Antibody Fv design against a hemerythrin-like protein

Our target is a hemerythrin-like domain-containing protein from Pseudomonadota: MQKTSELIWQDAQHQVLFEILDDIRKPDSGTAVIQRLLEYTQTHFTLEERYMELVNFPGREVHIRAHDHFRDEIEKLLMHDQQYDALFMGVISTYLTEWLKRHVLGIDKDLEAFILASSVK

We start from this antibody Fv, with VH and VL each numbered sequentially: VH: EVQLVESGAEVKKPGSSVKVSCKASGYTFSRYILHWVRQAPGQGLEWMGGILPRYGLAYYAQKFQGRVTITADESTSTAYMELSSLRSEDTAVYYCARLYYDDVELKAVWGQGTTVTVSS VL: QSALTQPASVSGSLGQSVTISCTGTSSDVGRLKLVSWYQQHPGKAPNLMIYETARASGVSNRFSGSKSGNTASLTISGLQAEDEADYYCSSYAKKDPRVFGGGTKLTVL

A model of the two together, with the target as the first chain:
Amino acid sequence: MQKTSELIWQDAQHQVLFEILDDIRKPDSGTAVIQRLLEYTQTHFTLEERYMELVNFPGREVHIRAHDHFRDEIEKLLMHDQQYDALFMGVISTYLTEWLKRHVLGIDKDLEAFILASSVK
Amino acid sequence: EVQLVESGAEVKKPGSSVKVSCKASGYTFSRYILHWVRQAPGQGLEWMGGILPRYGLAYYAQKFQGRVTITADESTSTAYMELSSLRSEDTAVYYCARLYYDDVELKAVWGQGTTVTVSS
Amino acid sequence: QSALTQPASVSGSLGQSVTISCTGTSSDVGRLKLVSWYQQHPGKAPNLMIYETARASGVSNRFSGSKSGNTASLTISGLQAEDEADYYCSSYAKKDPRVFGGGTKLTVL
Repeated sequence: MQKTSELIWQDAQHQVLFEILDDIRKPDSGTAVIQRLLEYTQTHFTLEERYMELVNFPGREVHIRAHDHFRDEIEKLLMHDQQYDALFMGVISTYLTEWLKRHVLGIDKDLEAFILASSVK
Repeated sequence: EVQLVESGAEVKKPGSSVKVSCKASGYTFSRYILHWVRQAPGQGLEWMGGILPRYGLAYYAQKFQGRVTITADESTSTAYMELSSLRSEDTAVYYCARLYYDDVELKAVWGQGTTVTVSS
Repeated sequence: QSALTQPASVSGSLGQSVTISCTGTSSDVGRLKLVSWYQQHPGKAPNLMIYETARASGVSNRFSGSKSGNTASLTISGLQAEDEADYYCSSYAKKDPRVFGGGTKLTVL
């Protein structure tokens, strides 16, 4: 994935998320990779949400709702943990990857700019 | 501040079952997968399974499929691991753990461990 | 059968550096991702030292983690007596969201 942020930690965490999403489409993927996606998503979003609080980010509520939506989509996959075929897993991986691209290159840029302008970095 | 407190040591006979509890405090219990990891004497760490408490969704290592049942009670913030058909090889320390890391203030947290001894 | 291979033991003298390796050894692991390192002293629960590329809170900068290809490394510089412990790497595999290496006993000479 191309660079997503000038914040080294944010870009690095975004790249890890995209790598996990790629693993979902690989043969023999299942609940193990989805569980790791959920856990890393929680780590990443928790850190972003802590920064939003620290810098009094005005878009905080809208941004948190976007995070909750993505998290809920992952949880739905875990709730319906039946054997998914490879085509379905490929479709889901593509869907979540495109959602994440729009998020990190969209509203995440506002957060990035606000953090870079702050003393918190 | 985040704490995981496990139930006391157990001595069991082969063929019986053991149920270990893990009471969580200091974090939102329902939102994080709680893991179970065991360690036999002189051996390494072995992941057994985990649970996402919000939905009661338990996941098991292939090695333990069919013998382990993991459950959670949100009202008491307590998880349980039950291992059935015990053998002497199941003698180990059993840990619950939240293996999440947040580089602000939250860390991976392990219970103190529950020693289960299986002997005839 | 561990999907992650670590040396059974390593040793180093006080003040020296040691490196502990962790290699994915089966097709189930693939490339190492989300590698963590745990330190365990006798009778104690494991303690997180490294999560992915970051040191856990409170961990000395003498500890560092790196990865190249399918091998992750934990390097401990300026060895001290309290570093004598067992060290475990962790990652995930196709079927299990958490796998641990077999562990490495570090002896400080």

The structures and binding effects we discuss are all predicted, and none is measured.

The first candidate makes the changes VH V104Q and VL Y92N/P97D. The predicted outcome for binding is a steep decline. In our reference, the starting design, VH V104 rests against target R50, VL Y92 hydrogen-bonds to target D23, and VL P97 lies against target A32, Q35 and R36. The candidate cannot be placed reliably, so we cannot say which change matters.

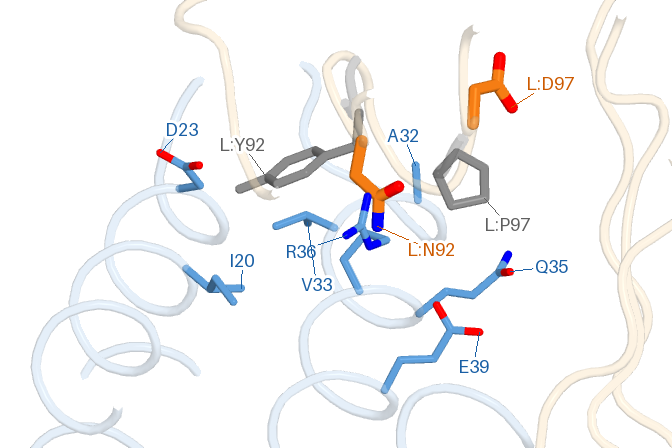
VL Y92N/P97D is laid onto the reference pose, with old side chains gray, new ones orange, and target residues including D23 and R36 blue. In every panel, a dashed line is a polar contact in that particular model; a bond that most other predictions lack is treated as absent in the text.

Model output for VH R31Y: severely impaired binding. This CDR-H1 arginine forms a salt bridge with target E75, which tyrosine cannot do. Losing the charge is a plausible cause, though no dependable complex emerges to show it.

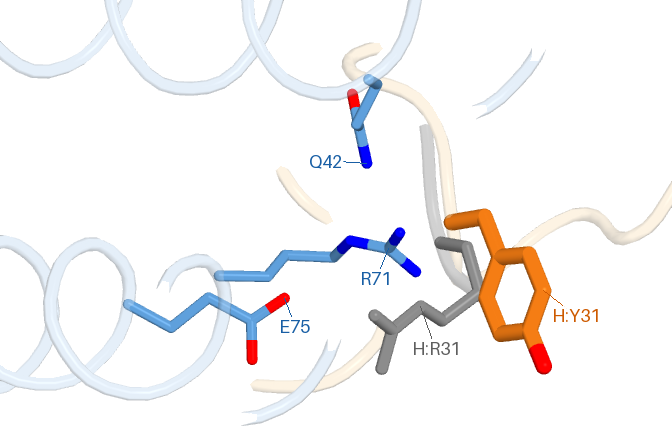
VH R31Y is laid onto the reference pose beside target Q42, R71 and E75.

The short version for VH I33L with VL Y92K: much worse predicted binding. The isoleucine lies against target Q35 and E39, and the tyrosine against target R36. Lysine would put a positive charge beside that arginine, but the binding geometry is uncertain and the leucine may share the blame.

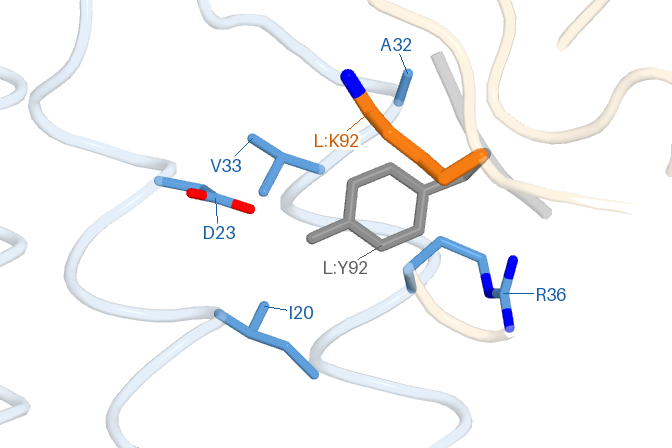
VL Y92K is overlaid on the reference pose near target D23 and R36.

Predicted affinity following VH Y55R/D103M with VL K33N turns out far higher. In CDR-H2, R55 keeps the tyrosine's packing against target E75 and M79, and replaces a hydrogen bond to E75 with salt bridges to both D72 and E75. VH M103 only grazes target Q13 and L47. VL N33 gives up a salt bridge to target D23, removes a positive charge near target K26, and hydrogen-bonds to target E19. Matching the acidic patch with arginine looks the likeliest explanation, although the changes come together. All three enter the new reference.

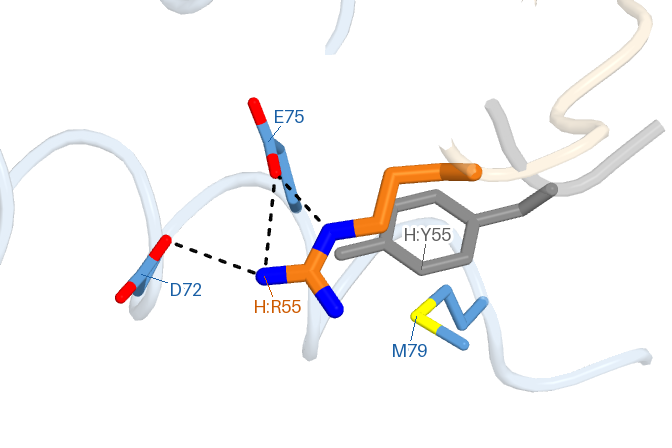
VH Y55R appears with target D72, E75 and M79.

Next come the changes VL Y51E/Y92F/D96F. The computed outcome is a large decline in binding. Framework Y51 sits lightly against target Y40 and T43, while in CDR-L3, Y92 leans on target R36 and D96 brushes target A32. With no trustworthy placement of the candidate, these modest contacts leave the drop unexplained.

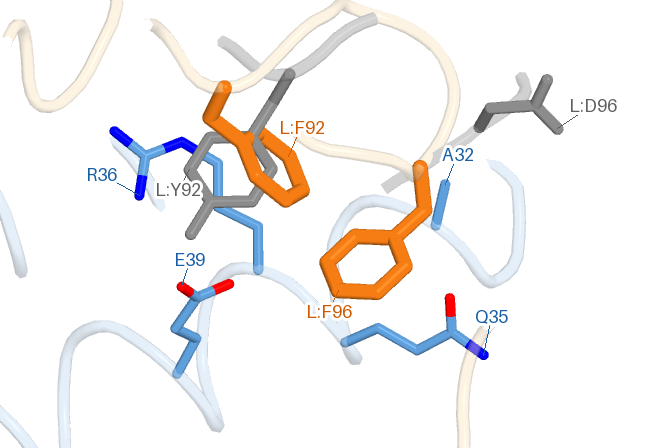
VL Y92F/D96F is shown with target A32, Q35, R36 and E39.

Model output for VH Y101F: essentially unaltered binding. This CDR-H3 tyrosine only skims target T43, and phenylalanine finds no stable contact. The hydroxyl seems to contribute little in this setting, and we keep the reference with its tyrosine.

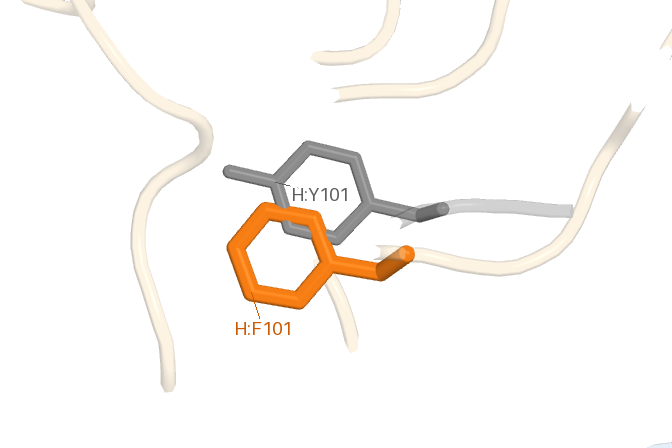
VH Y101F is shown with no target residue close enough to draw.

The short version for VH L57W with VL Y92W: predicted binding is far worse. VH W57 still meets target L78 and M79 but loses the leucine's contact with E75, and neighbouring VH R55 comes away from M79. VL W92 keeps target R36 and adds V33. The larger rings may disturb the fit, but we cannot separate their effects.

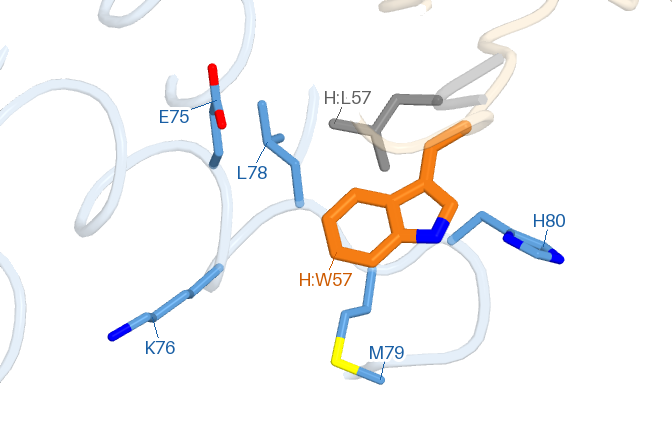
VH L57W appears near target E75, L78 and M79.

Modelled affinity following VH R55I with VL R31G/P97H turns out far lower. Isoleucine cannot keep the salt bridges to target D72 and E75, nor glycine the one from VL R31 to target D23, and histidine replaces a proline resting on target Q35. The lost charges are a reasonable suspect, but the candidate's placement is too uncertain to tell.

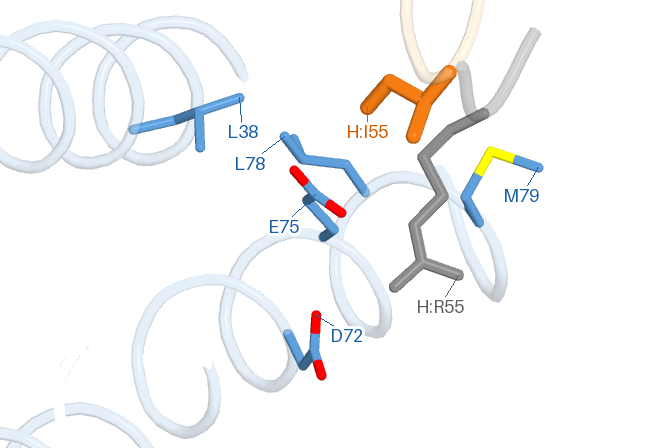
VH R55I is shown near target D72, E75 and M79.

Now comes the change VL L34Q. The predicted outcome for binding is an improvement. In CDR-L1, glutamine preserves the leucine's packing against target V16, R36 and Y40 and adds a hydrogen bond to R36. That bond probably explains the gain, since an amide can accept a hydrogen bond from arginine and leucine's side chain cannot. This becomes the reference.

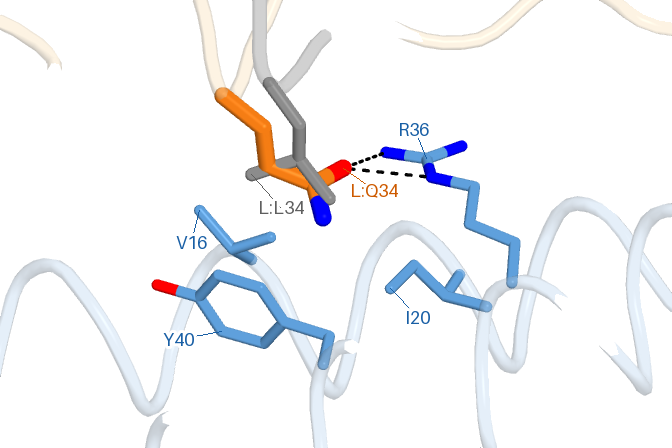
VL L34Q appears with target V16, I20, R36 and Y40.

Model output for VH M103G with VL D96Q: improved predicted binding. Glycine gives up the methionine's contact with target L47, yet nearby VH Y101 now settles against L47 and T43 and hydrogen-bonds to the T43 backbone. VL position 96 only brushes target A32, before and after. Perhaps glycine gives CDR-H3 the room or flexibility to seat its tyrosine, though neither change is tested alone. We carry both forward.

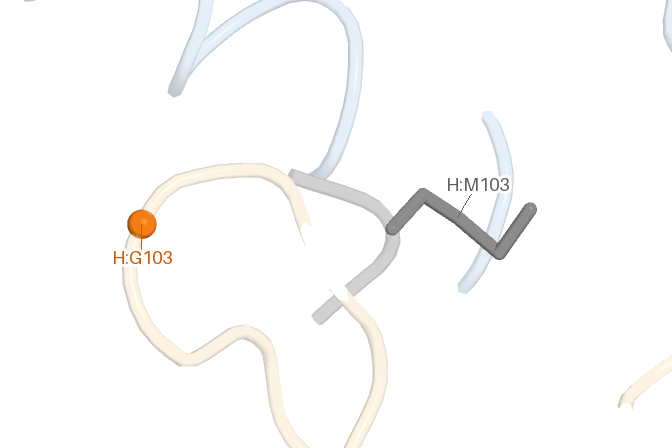
VH M103G is shown with the old binder laid onto the new pose and no target residue close enough to draw.

The short version for VH R55D with VL Y51F: much worse expected binding. Aspartate puts a negative charge where arginine pairs with target D72 and E75, while phenylalanine removes a hydroxyl from the ring lying against target Y40 and T43. Charge repulsion may be responsible, but we have no reliable structure to check.

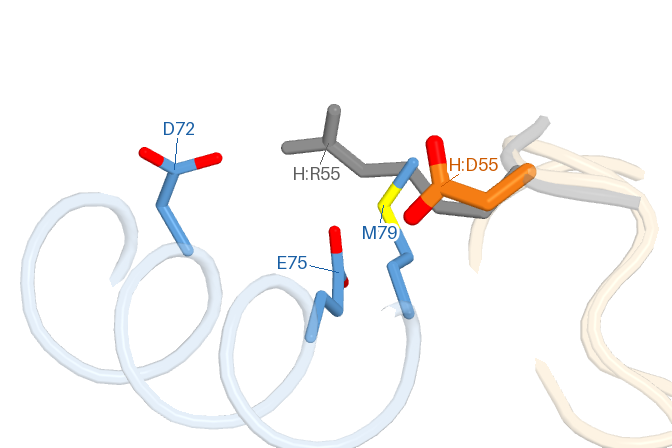
VH R55D is laid onto the reference pose beside target D72, E75 and M79.

Computed affinity following VH Y101N with VL K95I/Q96I turns out far lower. Asparagine manages a hydrogen bond from its backbone to target T43, but the ring's packing across T43, T46, L47 and R50 is gone. Both VL positions remain at the fringe, near target A32, so the missing ring is the more probable cause.

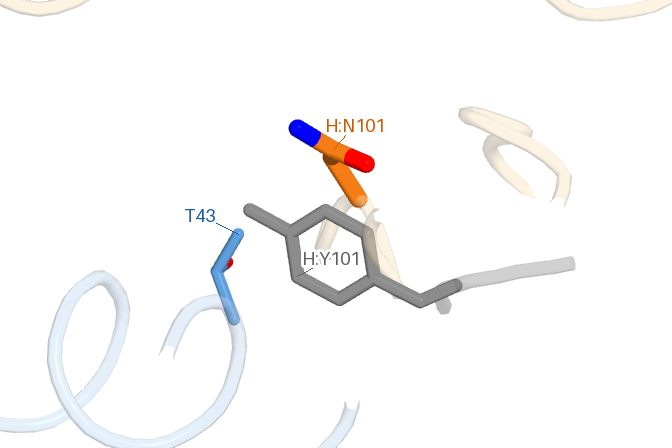
VH Y101N appears beside target T43, with the old binder laid onto the new pose.

We turn to the change VH Y59Q. The modelled outcome for binding is a sharp decline. This CDR-H2 tyrosine lies across target Q35 and E39 and hydrogen-bonds to E39, whereas glutamine engages only Q35. VH H35 and VL Y92 pick up hydrogen bonds to E39, but VH I33 loses its hold on target L38 and Q42. The ring may therefore support its neighbour's fit as well as its own.

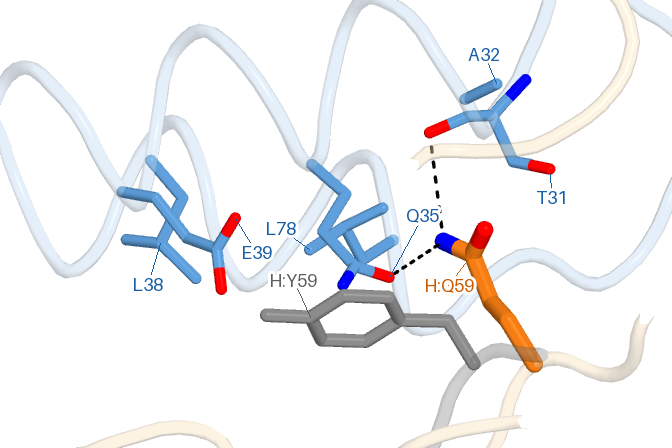
VH Y59Q is shown near target Q35, L38 and E39.

Model output for VH I33S: impaired binding. Serine gains a hydrogen bond to target E39, but gives up the isoleucine's packing against L38, E39 and Q42 and its backbone hydrogen bond to Q42. One new polar contact apparently does not repay those losses.

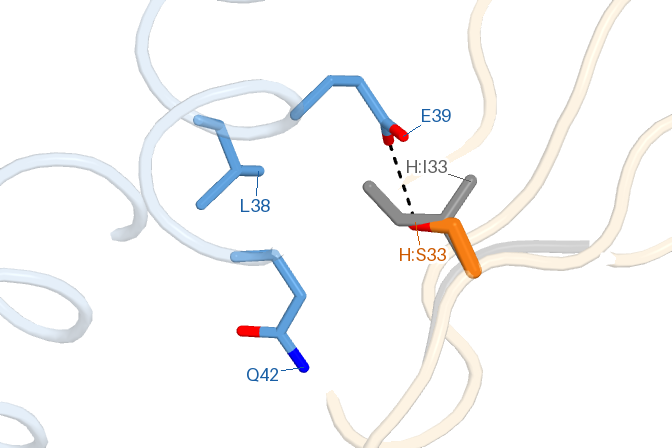
VH I33S appears with target L38, E39 and Q42.

The best design overall thus carries VH Y55R/D103G and VL K33N/L34Q/D96Q, and is predicted to bind far better than the start: VH: EVQLVESGAEVKKPGSSVKVSCKASGYTFSRYILHWVRQAPGQGLEWMGGILPRRGLAYYAQKFQGRVTITADESTSTAYMELSSLRSEDTAVYYCARLYYDGVELKAVWGQGTTVTVSS VL: QSALTQPASVSGSLGQSVTISCTGTSSDVGRLNQVSWYQQHPGKAPNLMIYETARASGVSNRFSGSKSGNTASLTISGLQAEDEADYYCSSYAKKQPRVFGGGTKLTVL

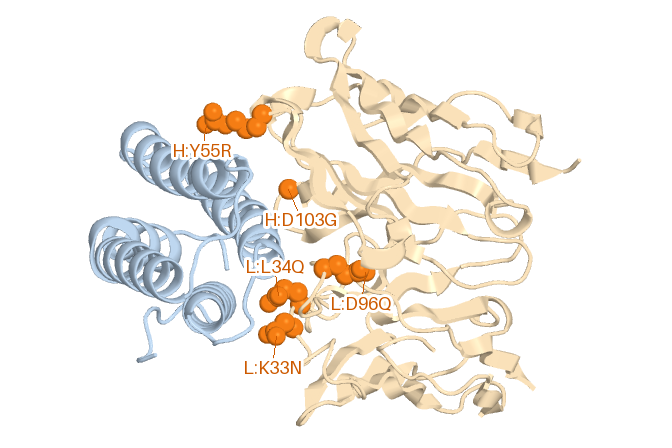
The final complex is shown with the target in pale blue, the binder in pale orange and the side chains that differ from the start as orange spheres.

So what does this target want? The predictions favor arginine at VH 55, facing target D72 and E75, and keeping arginine at VH 31. They favor aliphatic packing from VH I33 and probably VH L57, and tyrosines at VH 59 and 101 along the target helix running from Q35 to R50, with glycine at VH 103 possibly helping the latter ring fit. Around target R36, they favor glutamine at VL 34 and, less certainly, asparagine at VL 33.

They argue against removing or reversing the charge at VH 55, and against shrinking VH 33, 59 or 101. VL Y92 also seems best kept: every candidate replacing it is predicted to bind much worse, although each carries other changes too.